# Editing a minibinder against a DUF523 domain-containing protein

The target is a bacterial DUF523 domain-containing protein.

Target sequence: MKYRFKIGISACLLGNKVRYDGAHAYDRYLEETIGKFVEWVAVCPEVECGLQVPREPMRLEGNPASPRLLTKKTGIDHTNRINGWCKKRLIRLKKEDISGFIFKSRSPSCGLRSVKVYMMPSTNSIRTGRGIFAEAFIRRFPGIPVEDEDRLIGNYRLDNFMERVFMPGRWKSPEDGSKTAWI

Starting binder sequence: QTIEELVEIMFELTEEYKELVKELAEAMKKPGHNSEEVKEIIRKLMDVQQKFRRALKELMKKAREENQ

Predicted complex (target, then binder):
Amino acid sequence: MKYRFKIGISACLLGNKVRYDGAHAYDRYLEETIGKFVEWVAVCPEVECGLQVPREPMRLEGNPASPRLLTKKTGIDHTNRINGWCKKRLIRLKKEDISGFIFKSRSPSCGLRSVKVYMMPSTNSIRTGRGIFAEAFIRRFPGIPVEDEDRLIGNYRLDNFMERVFMPGRWKSPEDGSKTAWI
Amino acid sequence: QTIEELVEIMFELTEEYKELVKELAEAMKKPGHNSEEVKEIIRKLMDVQQKFRRALKELMKKAREENQ
Repeated sequence: MKYRFKIGISACLLGNKVRYDGAHAYDRYLEETIGKFVEWVAVCPEVECGLQVPREPMRLEGNPASPRLLTKKTGIDHTNRINGWCKKRLIRLKKEDISGFIFKSRSPSCGLRSVKVYMMPSTNSIRTGRGIFAEAFIRRFPGIPVEDEDRLIGNYRLDNFMERVFMPGRWKSPEDGSKTAWI
Repeated sequence: QTIEELVEIMFELTEEYKELVKELAEAMKKPGHNSEEVKEIIRKLMDVQQKFRRALKELMKKAREENQ
């Protein structure tokens, strides 16, 4: 195929066994639909930043606007590791010229919305966080469409996402004022 | 219409869309910009969007049918 749109995706959604317990989260629907005509750029922040499989599960802690990434049991702080890796990976993603990104929902590295952030000194959490890589990606590429896999269930939502991938932005009619164009 | 042909059509429509957005931005910068010029560009943008949506619907339909 001469023309292929490149879409970034959390690697576990393609069946890569990169989750903390050695599992995957293969998304058959995405692969059997848009997988026929897109070029996937698989990313697993936790493995690519140097963590093993299997590994101790991690969580976000502290300020939801600037959370820390810690191992749940041993409390090892991997925030600087993943942030340093994010800077390098985003440079490569720019060169790879991706047109969209599909994130694994709820992940402390990839989750797009409603990710748990634990508030010290208590064990309570709030669901206002975003995965560290997902946040860095959106800040670097505010014009690139993003979504998590659990919001792409069903034909309408997936088709709408693909429309955004192919035709980014809108325009505003100066006479009408009913629509808004992005620059 | 194959999947590859539909993707190629959609690439071409995306490029046409980008050029029309540039034309709109330039038309709106002119002092006392010509509302007829702006209306024509907006009409063309709407036409490209409609063609794109049709092609995307067909592409997704074909991708889903080939799973059978």

All structures and changes in binding described here are computed, not measured.

## Design 1: valine 21 to phenylalanine

The verdict on changing the binder's valine 21 to phenylalanine is essentially unchanged predicted binding. Val21, on the first helix, has no steady contact with the target. The larger ring reaches target Lys179 and Thr180, but to no clear benefit, so the starting design remains the running best.

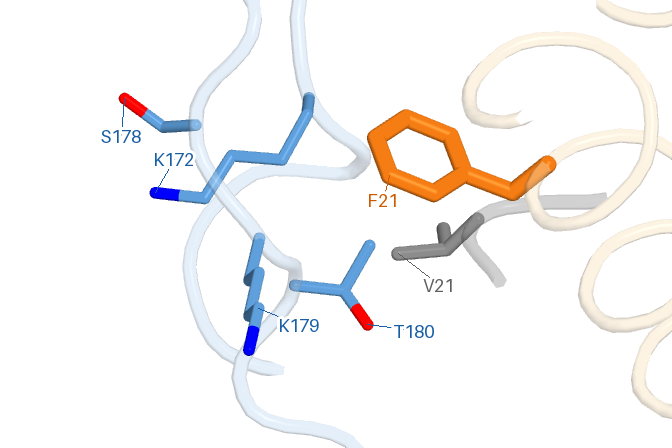
Valine 21 to phenylalanine, with the old side chain in gray, the new one in orange, and target Lys172, Ser178, Lys179 and Thr180 in blue. These views use one predicted model apiece and draw its polar contacts as dashes; the text goes by what most predictions agree on, which may be fewer bonds.

## Design 2: threonine 14 to valine, valine 21 to phenylalanine, arginine 53 to leucine, leucine 56 to asparagine

Carrying these four edits, the binder is predicted to hold the target more strongly than the running best does. On the first helix, Val14 trades threonine's hydrogen bond to the backbone of target Phe166 for packing against target Met167, and Phe21 reaches target Trp171.

On the second helix, Leu53 gives up arginine's salt bridge to target Glu163 but still rests against it. Leu56 lay against target Met162 and Glu163; Asn56 keeps the latter contact and hydrogen-bonds to the backbone of target Asp159. No single edit can take the credit, and all four carry forward.

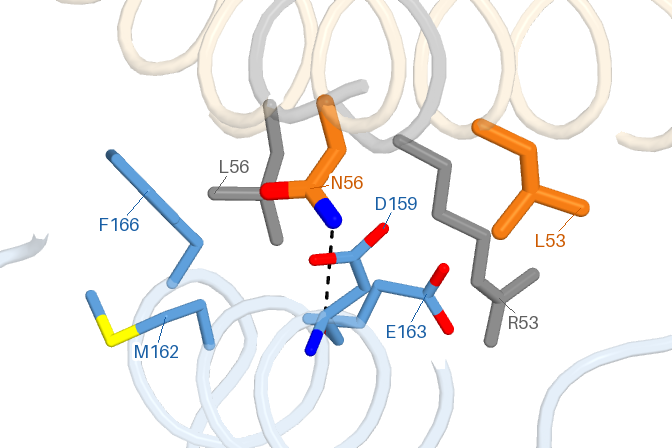
Leucine 56 to asparagine and arginine 53 to leucine, with target Asp159, Met162, Glu163 and Phe166.

## Design 3: asparagine 67 to alanine

As a variant of the running best, asparagine 67 to alanine is predicted to bind about equally well. Near the end of the second helix, Asn67 hydrogen-bonds to target Lys36 and the backbone of target Glu32. Alanine's methyl group only leans on Glu32, which suggests those bonds are dispensable. The edit is not adopted here.

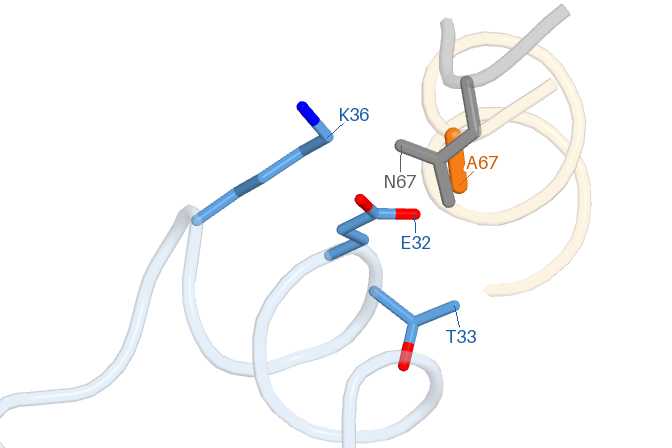
Asparagine 67 to alanine, with target Glu32, Thr33 and Lys36.

## Design 4: phenylalanine 21 to methionine

The predicted consequence of phenylalanine 21 to methionine is roughly preserved binding. The ring rested on target Trp171, whereas flexible methionine finds no lasting partner. New contacts elsewhere, such as binder Leu53 against target Trp182, may compensate. Phe21 stays.

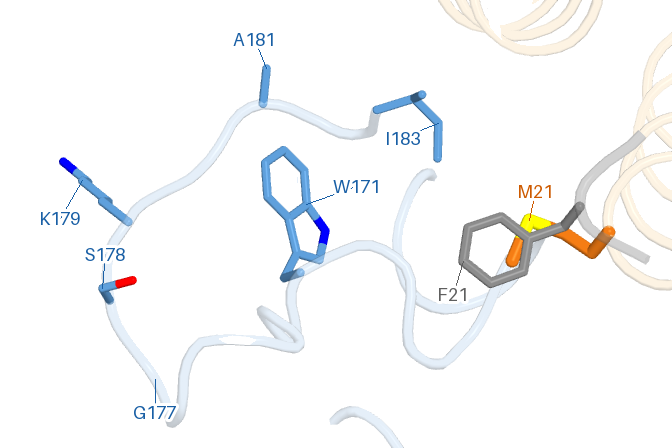
Phenylalanine 21 to methionine, with target residues including Trp171, Lys179 and Ile183.

## Design 5: tyrosine 17 to aspartate

For tyrosine 17 to aspartate, the computed verdict is improved binding. Tyr17, on the first helix, lay against target Met167 and Trp182. Aspartate still touches Met167 and forms a salt bridge with target Arg170, which binder Phe21 now also meets. The charge pairing plausibly outweighs the packing lost around Trp182. Asp17 joins the running best.

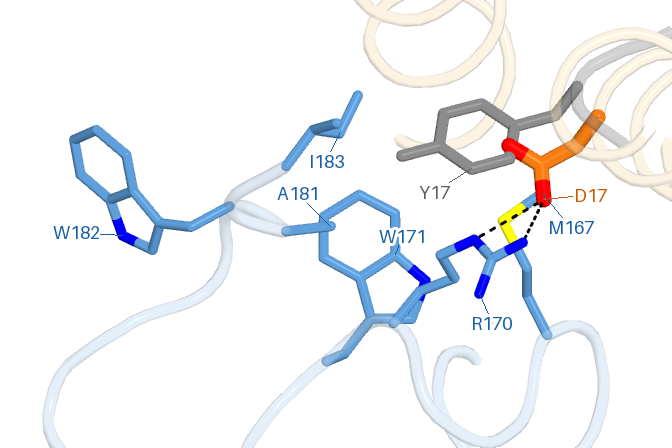
Tyrosine 17 to aspartate, with target residues including Met167, Arg170 and Trp182.

## Design 6: leucine 53 to lysine

With leucine 53 changed to lysine, the binder's modelled interaction is weaker than that of the running best. Both side chains lie against target Glu163 and Trp171, and lysine adds a salt bridge to Glu163. However, binder Asn56 loses its hydrogen bond to that same glutamate. Competition for this partner, or the cost of pulling a charge out of water, may exceed what the bridge earns. Leu53 stays.

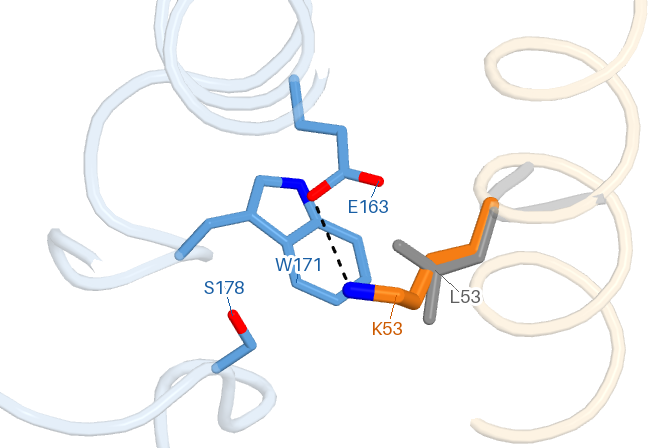
Leucine 53 to lysine, with target Glu163, Trp171 and Ser178.

## Design 7: arginine 64 to phenylalanine

The arginine 64 to phenylalanine variant is predicted to be a far weaker binder. From the second helix, Arg64 hydrogen-bonds to target Tyr29 and Asn155 and forms a salt bridge with target Asp159. A phenyl ring can do none of this. The variant cannot be placed reliably on the target, which suggests that this polar network is an anchor. Arg64 is retained.

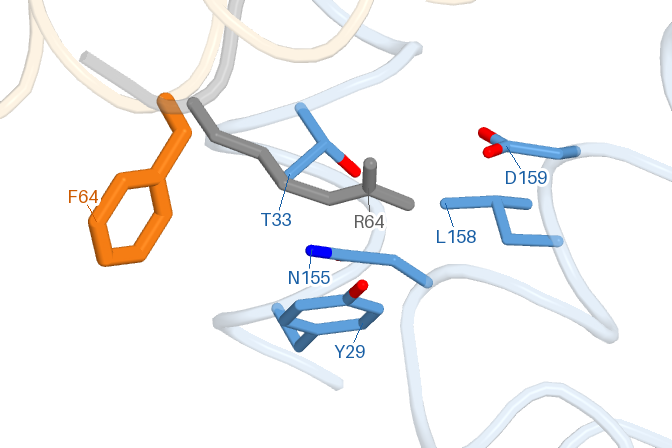
Arginine 64 to phenylalanine, with target residues including Tyr29, Asn155 and Asp159.

## Design 8: asparagine 67 to histidine

The expected result of asparagine 67 to histidine is much the same binding. Both residues touch target Glu32, but asparagine hydrogen-bonds to target Lys36, while histidine bonds to Glu32 itself. This looks like an even trade, and the running best stands.

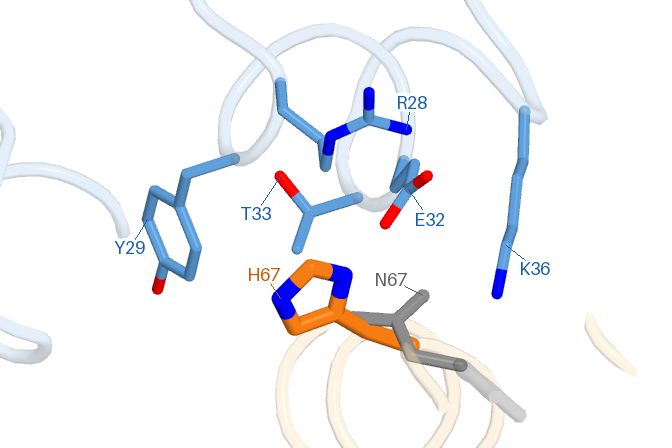
Asparagine 67 to histidine, with target residues including Glu32, Thr33 and Lys36.

## Design 9: methionine 10 to glutamate, aspartate 17 to arginine, alanine 63 to threonine, glutamate 66 to glutamine

The verdict on these four edits is sharply reduced predicted binding. In the running best, Met10 rests on target Phe166, Asp17 pairs with target Arg170, and the backbones of Ala63 and Glu66 hydrogen-bond to target Lys36.

No trustworthy arrangement emerges for the variant, so its contacts are unknown. A charge beside the Phe166 ring and an arginine facing Arg170 are both plausible causes, though neither is tested alone. All four edits are dropped.

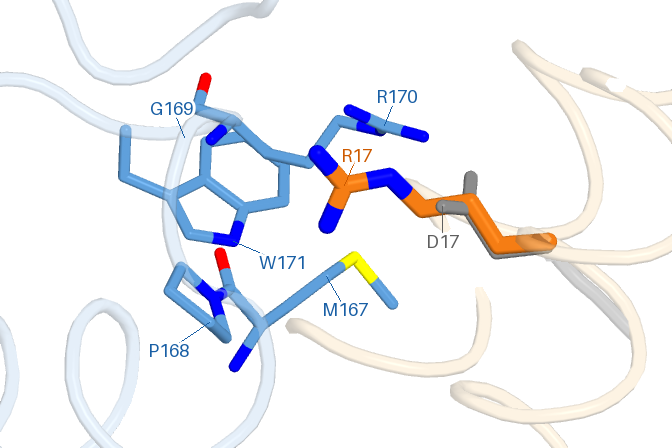
Aspartate 17 to arginine, with the variant laid onto the earlier design's pose near target Met167, Arg170 and Trp171.

## Design 10: leucine 13 to isoleucine, isoleucine 42 to alanine, asparagine 56 to glutamate, leucine 59 to isoleucine

Carrying this set, the binder forms a far weaker computed interaction than the running best. Before and after, binder position 13 only grazes target Met167, position 42 has no steady partner, and position 59 meets target Phe37 and Phe166.

The conspicuous change is at 56. Asparagine hydrogen-bonded to target Glu163 and the backbone of target Asp159, whereas glutamate brings a negative charge close to both acids. Repulsion is a likely contributor, although the other edits may share the blame. None is kept.

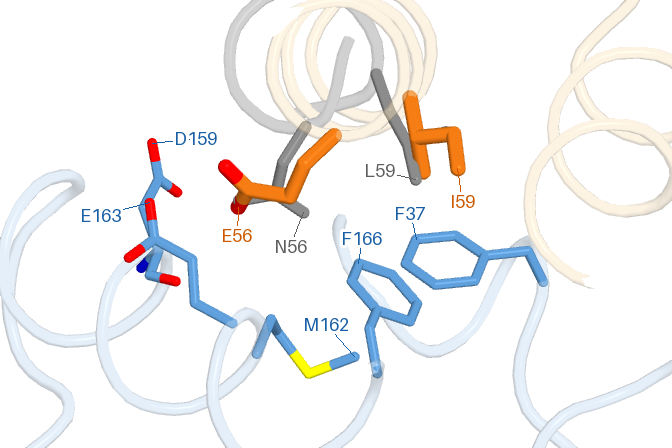
Asparagine 56 to glutamate and leucine 59 to isoleucine, with target Phe37, Asp159, Met162, Glu163 and Phe166.

## Design 11: asparagine 67 to alanine

As a variant of the running best, which now includes Asp17, asparagine 67 to alanine is a stronger predicted binder. Alanine again keeps the contact with target Glu32 and gives up the hydrogen bond to target Lys36. Far away, binder Val14, Asp17 and Phe21 gain packing against target Met167, Arg170 and Trp182, respectively.

The local contacts do not explain the gain. Since the same edit was neutral in design 3, its value appears to depend on the rest of the binder. Ala67 carries forward.

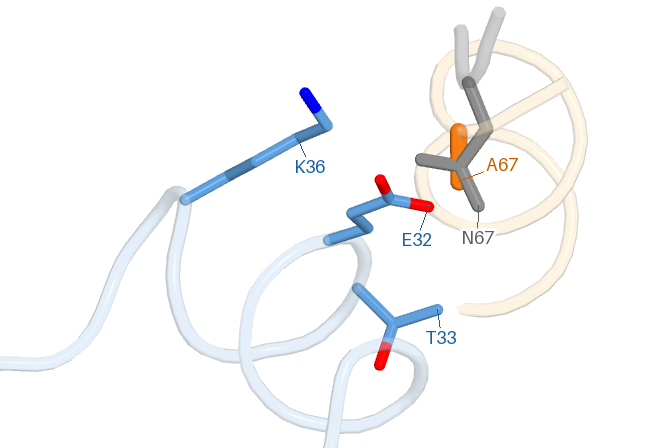
Asparagine 67 to alanine, beside target Glu32, Thr33 and Lys36.

## Design 12: leucine 45 to isoleucine

The modelled consequence of leucine 45 to isoleucine is largely preserved binding. Either isomer sits against target Trp182 from the second helix, so this contact seems indifferent to where the side chain branches. Leu45 stays.

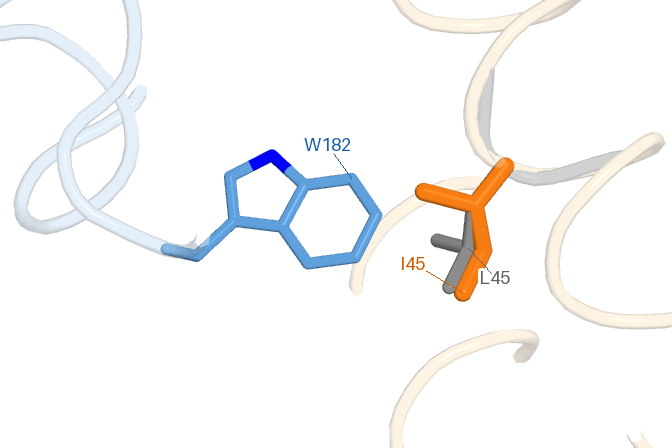
Leucine 45 to isoleucine, with target Trp182.

## Design 13: phenylalanine 11 to isoleucine

The predicted verdict on phenylalanine 11 to isoleucine is little change in binding. Phe11, on the first helix, nestles among target Tyr3, Phe5 and Phe166. Isoleucine loses Phe166 but keeps the others, so a smaller hydrophobic group apparently suffices. The running best keeps Phe11.

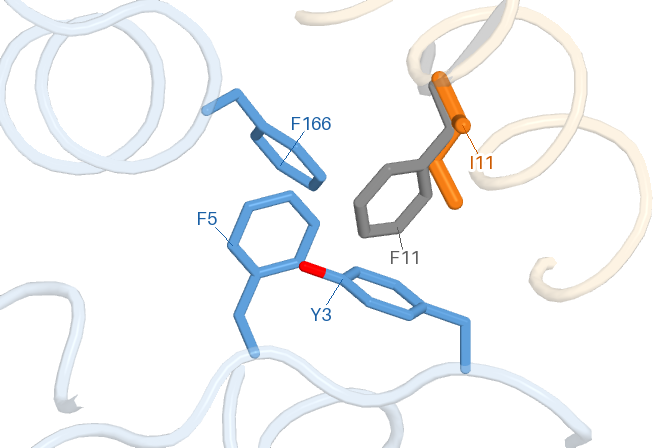
Phenylalanine 11 to isoleucine, with target Tyr3, Phe5 and Phe166.

## Design 14: phenylalanine 11 to isoleucine, aspartate 17 to phenylalanine, phenylalanine 52 to tyrosine, leucine 59 to isoleucine

With these four edits, the binder is expected to engage the target much more weakly than the running best does. Ile11 retains only target Phe5, and Ile59 only target Phe37. Phe17 touches target Met167 and Pro168 but forfeits the salt bridge to target Arg170. Tyr52, on the second helix, gains a hydrogen bond to the backbone of target Phe166 and loses touch with target Trp171.

Binder positions 11, 14 and 59 all stop packing against Phe166. That loss and the missing salt bridge could account for the drop, but the edits' effects cannot be separated. The set is discarded.

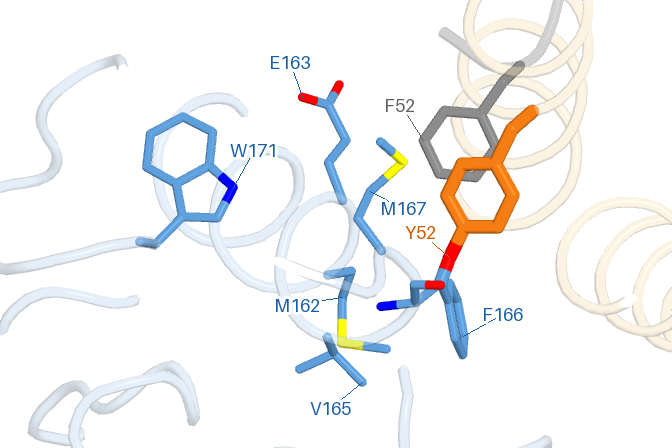
Phenylalanine 52 to tyrosine, with target residues including Glu163, Phe166, Met167 and Trp171.

## Design 15: methionine 10 to isoleucine

Methionine 10 to isoleucine makes a weaker predicted binder than the running best. Both residues reach target Phe166 from the first helix, but binder Phe11 now loses that ring. Binder Gln49 and Asn56 also lose hydrogen bonds to target Trp182 and Glu163, respectively, although some packing is gained elsewhere. Stiff, branched isoleucine may seat the helices less well than flexible methionine. Met10 stays.

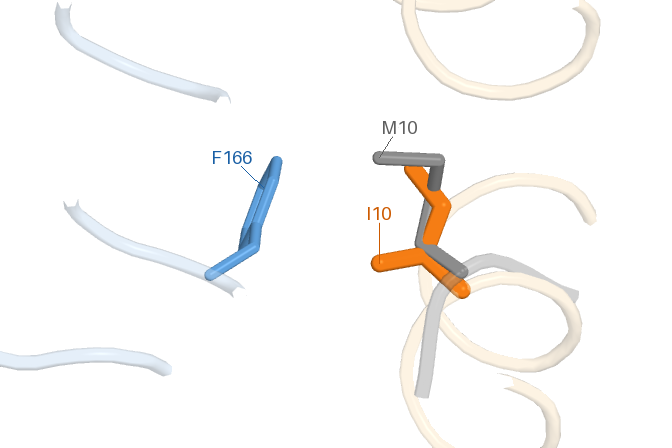
Methionine 10 to isoleucine, with target Phe166.

## Design 16: valine 14 to threonine

The computed consequence of valine 14 to threonine is weakened binding. This reverses one edit from design 2 in isolation. Valine contacts target Phe166 and Met167, while threonine keeps only Met167 and does not regain its original hydrogen bond. The two are similar in shape, so this nonpolar patch seems to prefer a methyl to a hydroxyl. Val14 is retained.

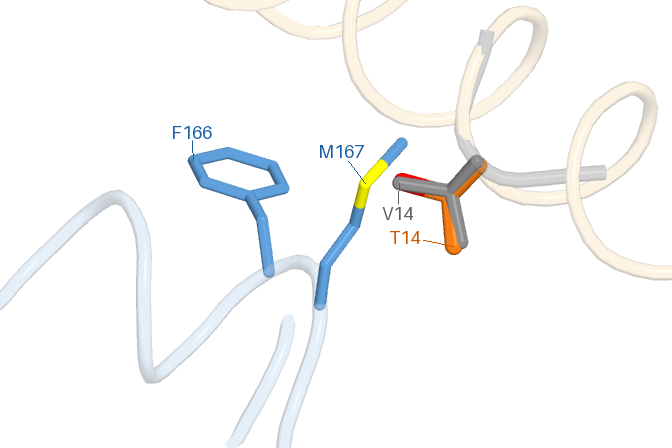
Valine 14 to threonine, with target Phe166 and Met167.

## Design 17: phenylalanine 11 to leucine, asparagine 56 to glutamine, leucine 59 to glutamine, glutamate 66 to aspartate

The verdict on this combination is greatly reduced predicted binding. In the running best, Phe11 and Leu59 both meet target Phe166, Asn56 bonds to target Asp159 and Glu163, and Glu66 brushes target Lys36. The variant's placement is too uncertain to reveal new contacts. Polar Gln59 may suit its aromatic surroundings poorly, and Gln56 may be too long for asparagine's bonds, but these are guesses. No edit is kept.

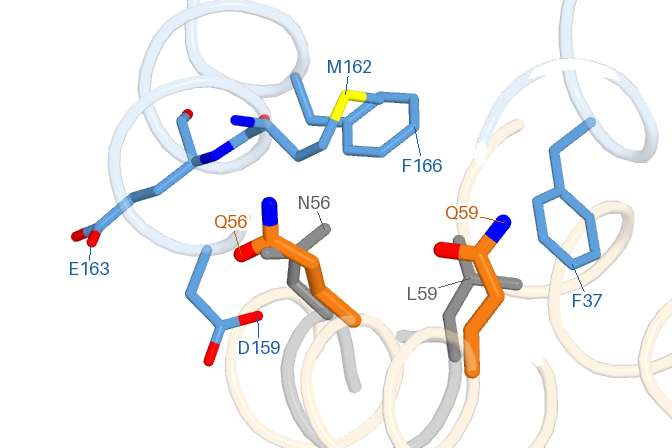
Asparagine 56 to glutamine and leucine 59 to glutamine, with target Phe37, Asp159, Met162, Glu163 and Phe166.

## Design 18: glutamate 66 to aspartate

Carrying glutamate 66 to aspartate alone, the binder has a weaker predicted interaction than the running best. Either acid only skims target Lys36, so the local contacts offer no explanation. Farther off, binder Phe21 and Leu45 lose target Trp182, and Asp17 loses packing against target Arg170. Aspartate's lower tendency to form helices may play a part. Glu66 stays.

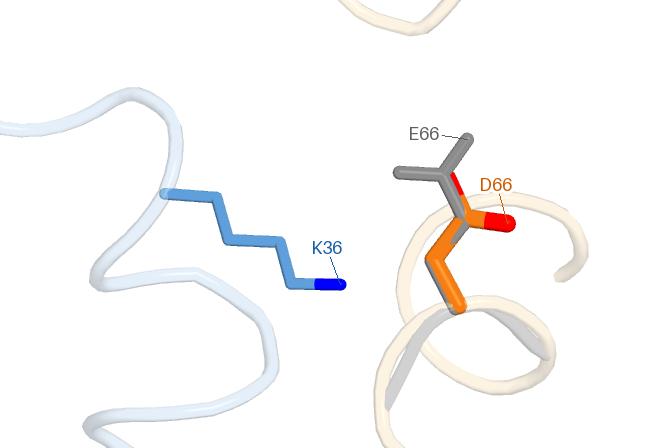
Glutamate 66 to aspartate, with target Lys36.

## The final design

The best overall is design 11, predicted to bind far better than the start and with a confidently modelled interface. It carries threonine 14 to valine, tyrosine 17 to aspartate, valine 21 to phenylalanine, arginine 53 to leucine, leucine 56 to asparagine and asparagine 67 to alanine.

Final binder sequence: QTIEELVEIMFELVEEDKELFKELAEAMKKPGHNSEEVKEIIRKLMDVQQKFLRANKELMKKAREEAQ

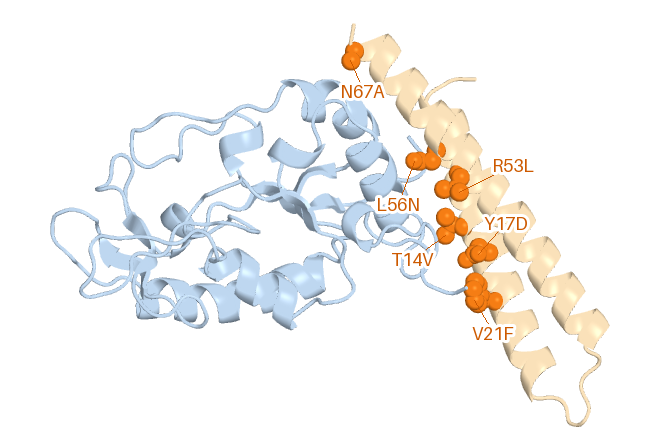
The whole final complex, with the target in pale blue, the binder in pale orange and side chains that differ from the start as orange spheres.

## What this target wants from a binder

The predictions favor a hydrophobic center around target Phe166, supplied by binder Met10, Phe11, Val14, Phe52 and Leu59. Methionine is preferred to isoleucine at 10 and valine to threonine at 14. Beyond this center, binder Phe21, Leu45 and Gln49 meet target Trp182. There is some latitude: isoleucine at 11 or 45 and methionine at 21 are each tolerated alone.

They also favor well-placed polar partners. Binder Arg64 engages target Tyr29 and Asp159, and binder Asp17 pairs with target Arg170. Short, neutral Asn56 appears to suit target Asp159 and Glu163, although that position changes only alongside other edits. At 53, leucine is preferred to lysine despite lysine's salt bridge, and at 67 a small alanine is enough.

The predictions argue against phenylalanine at 64 and aspartate at 66. Less certainly, because the evidence comes from combined edits, they also discourage a negative charge at 10 or 56, a polar residue at 59, and giving up the acid at 17.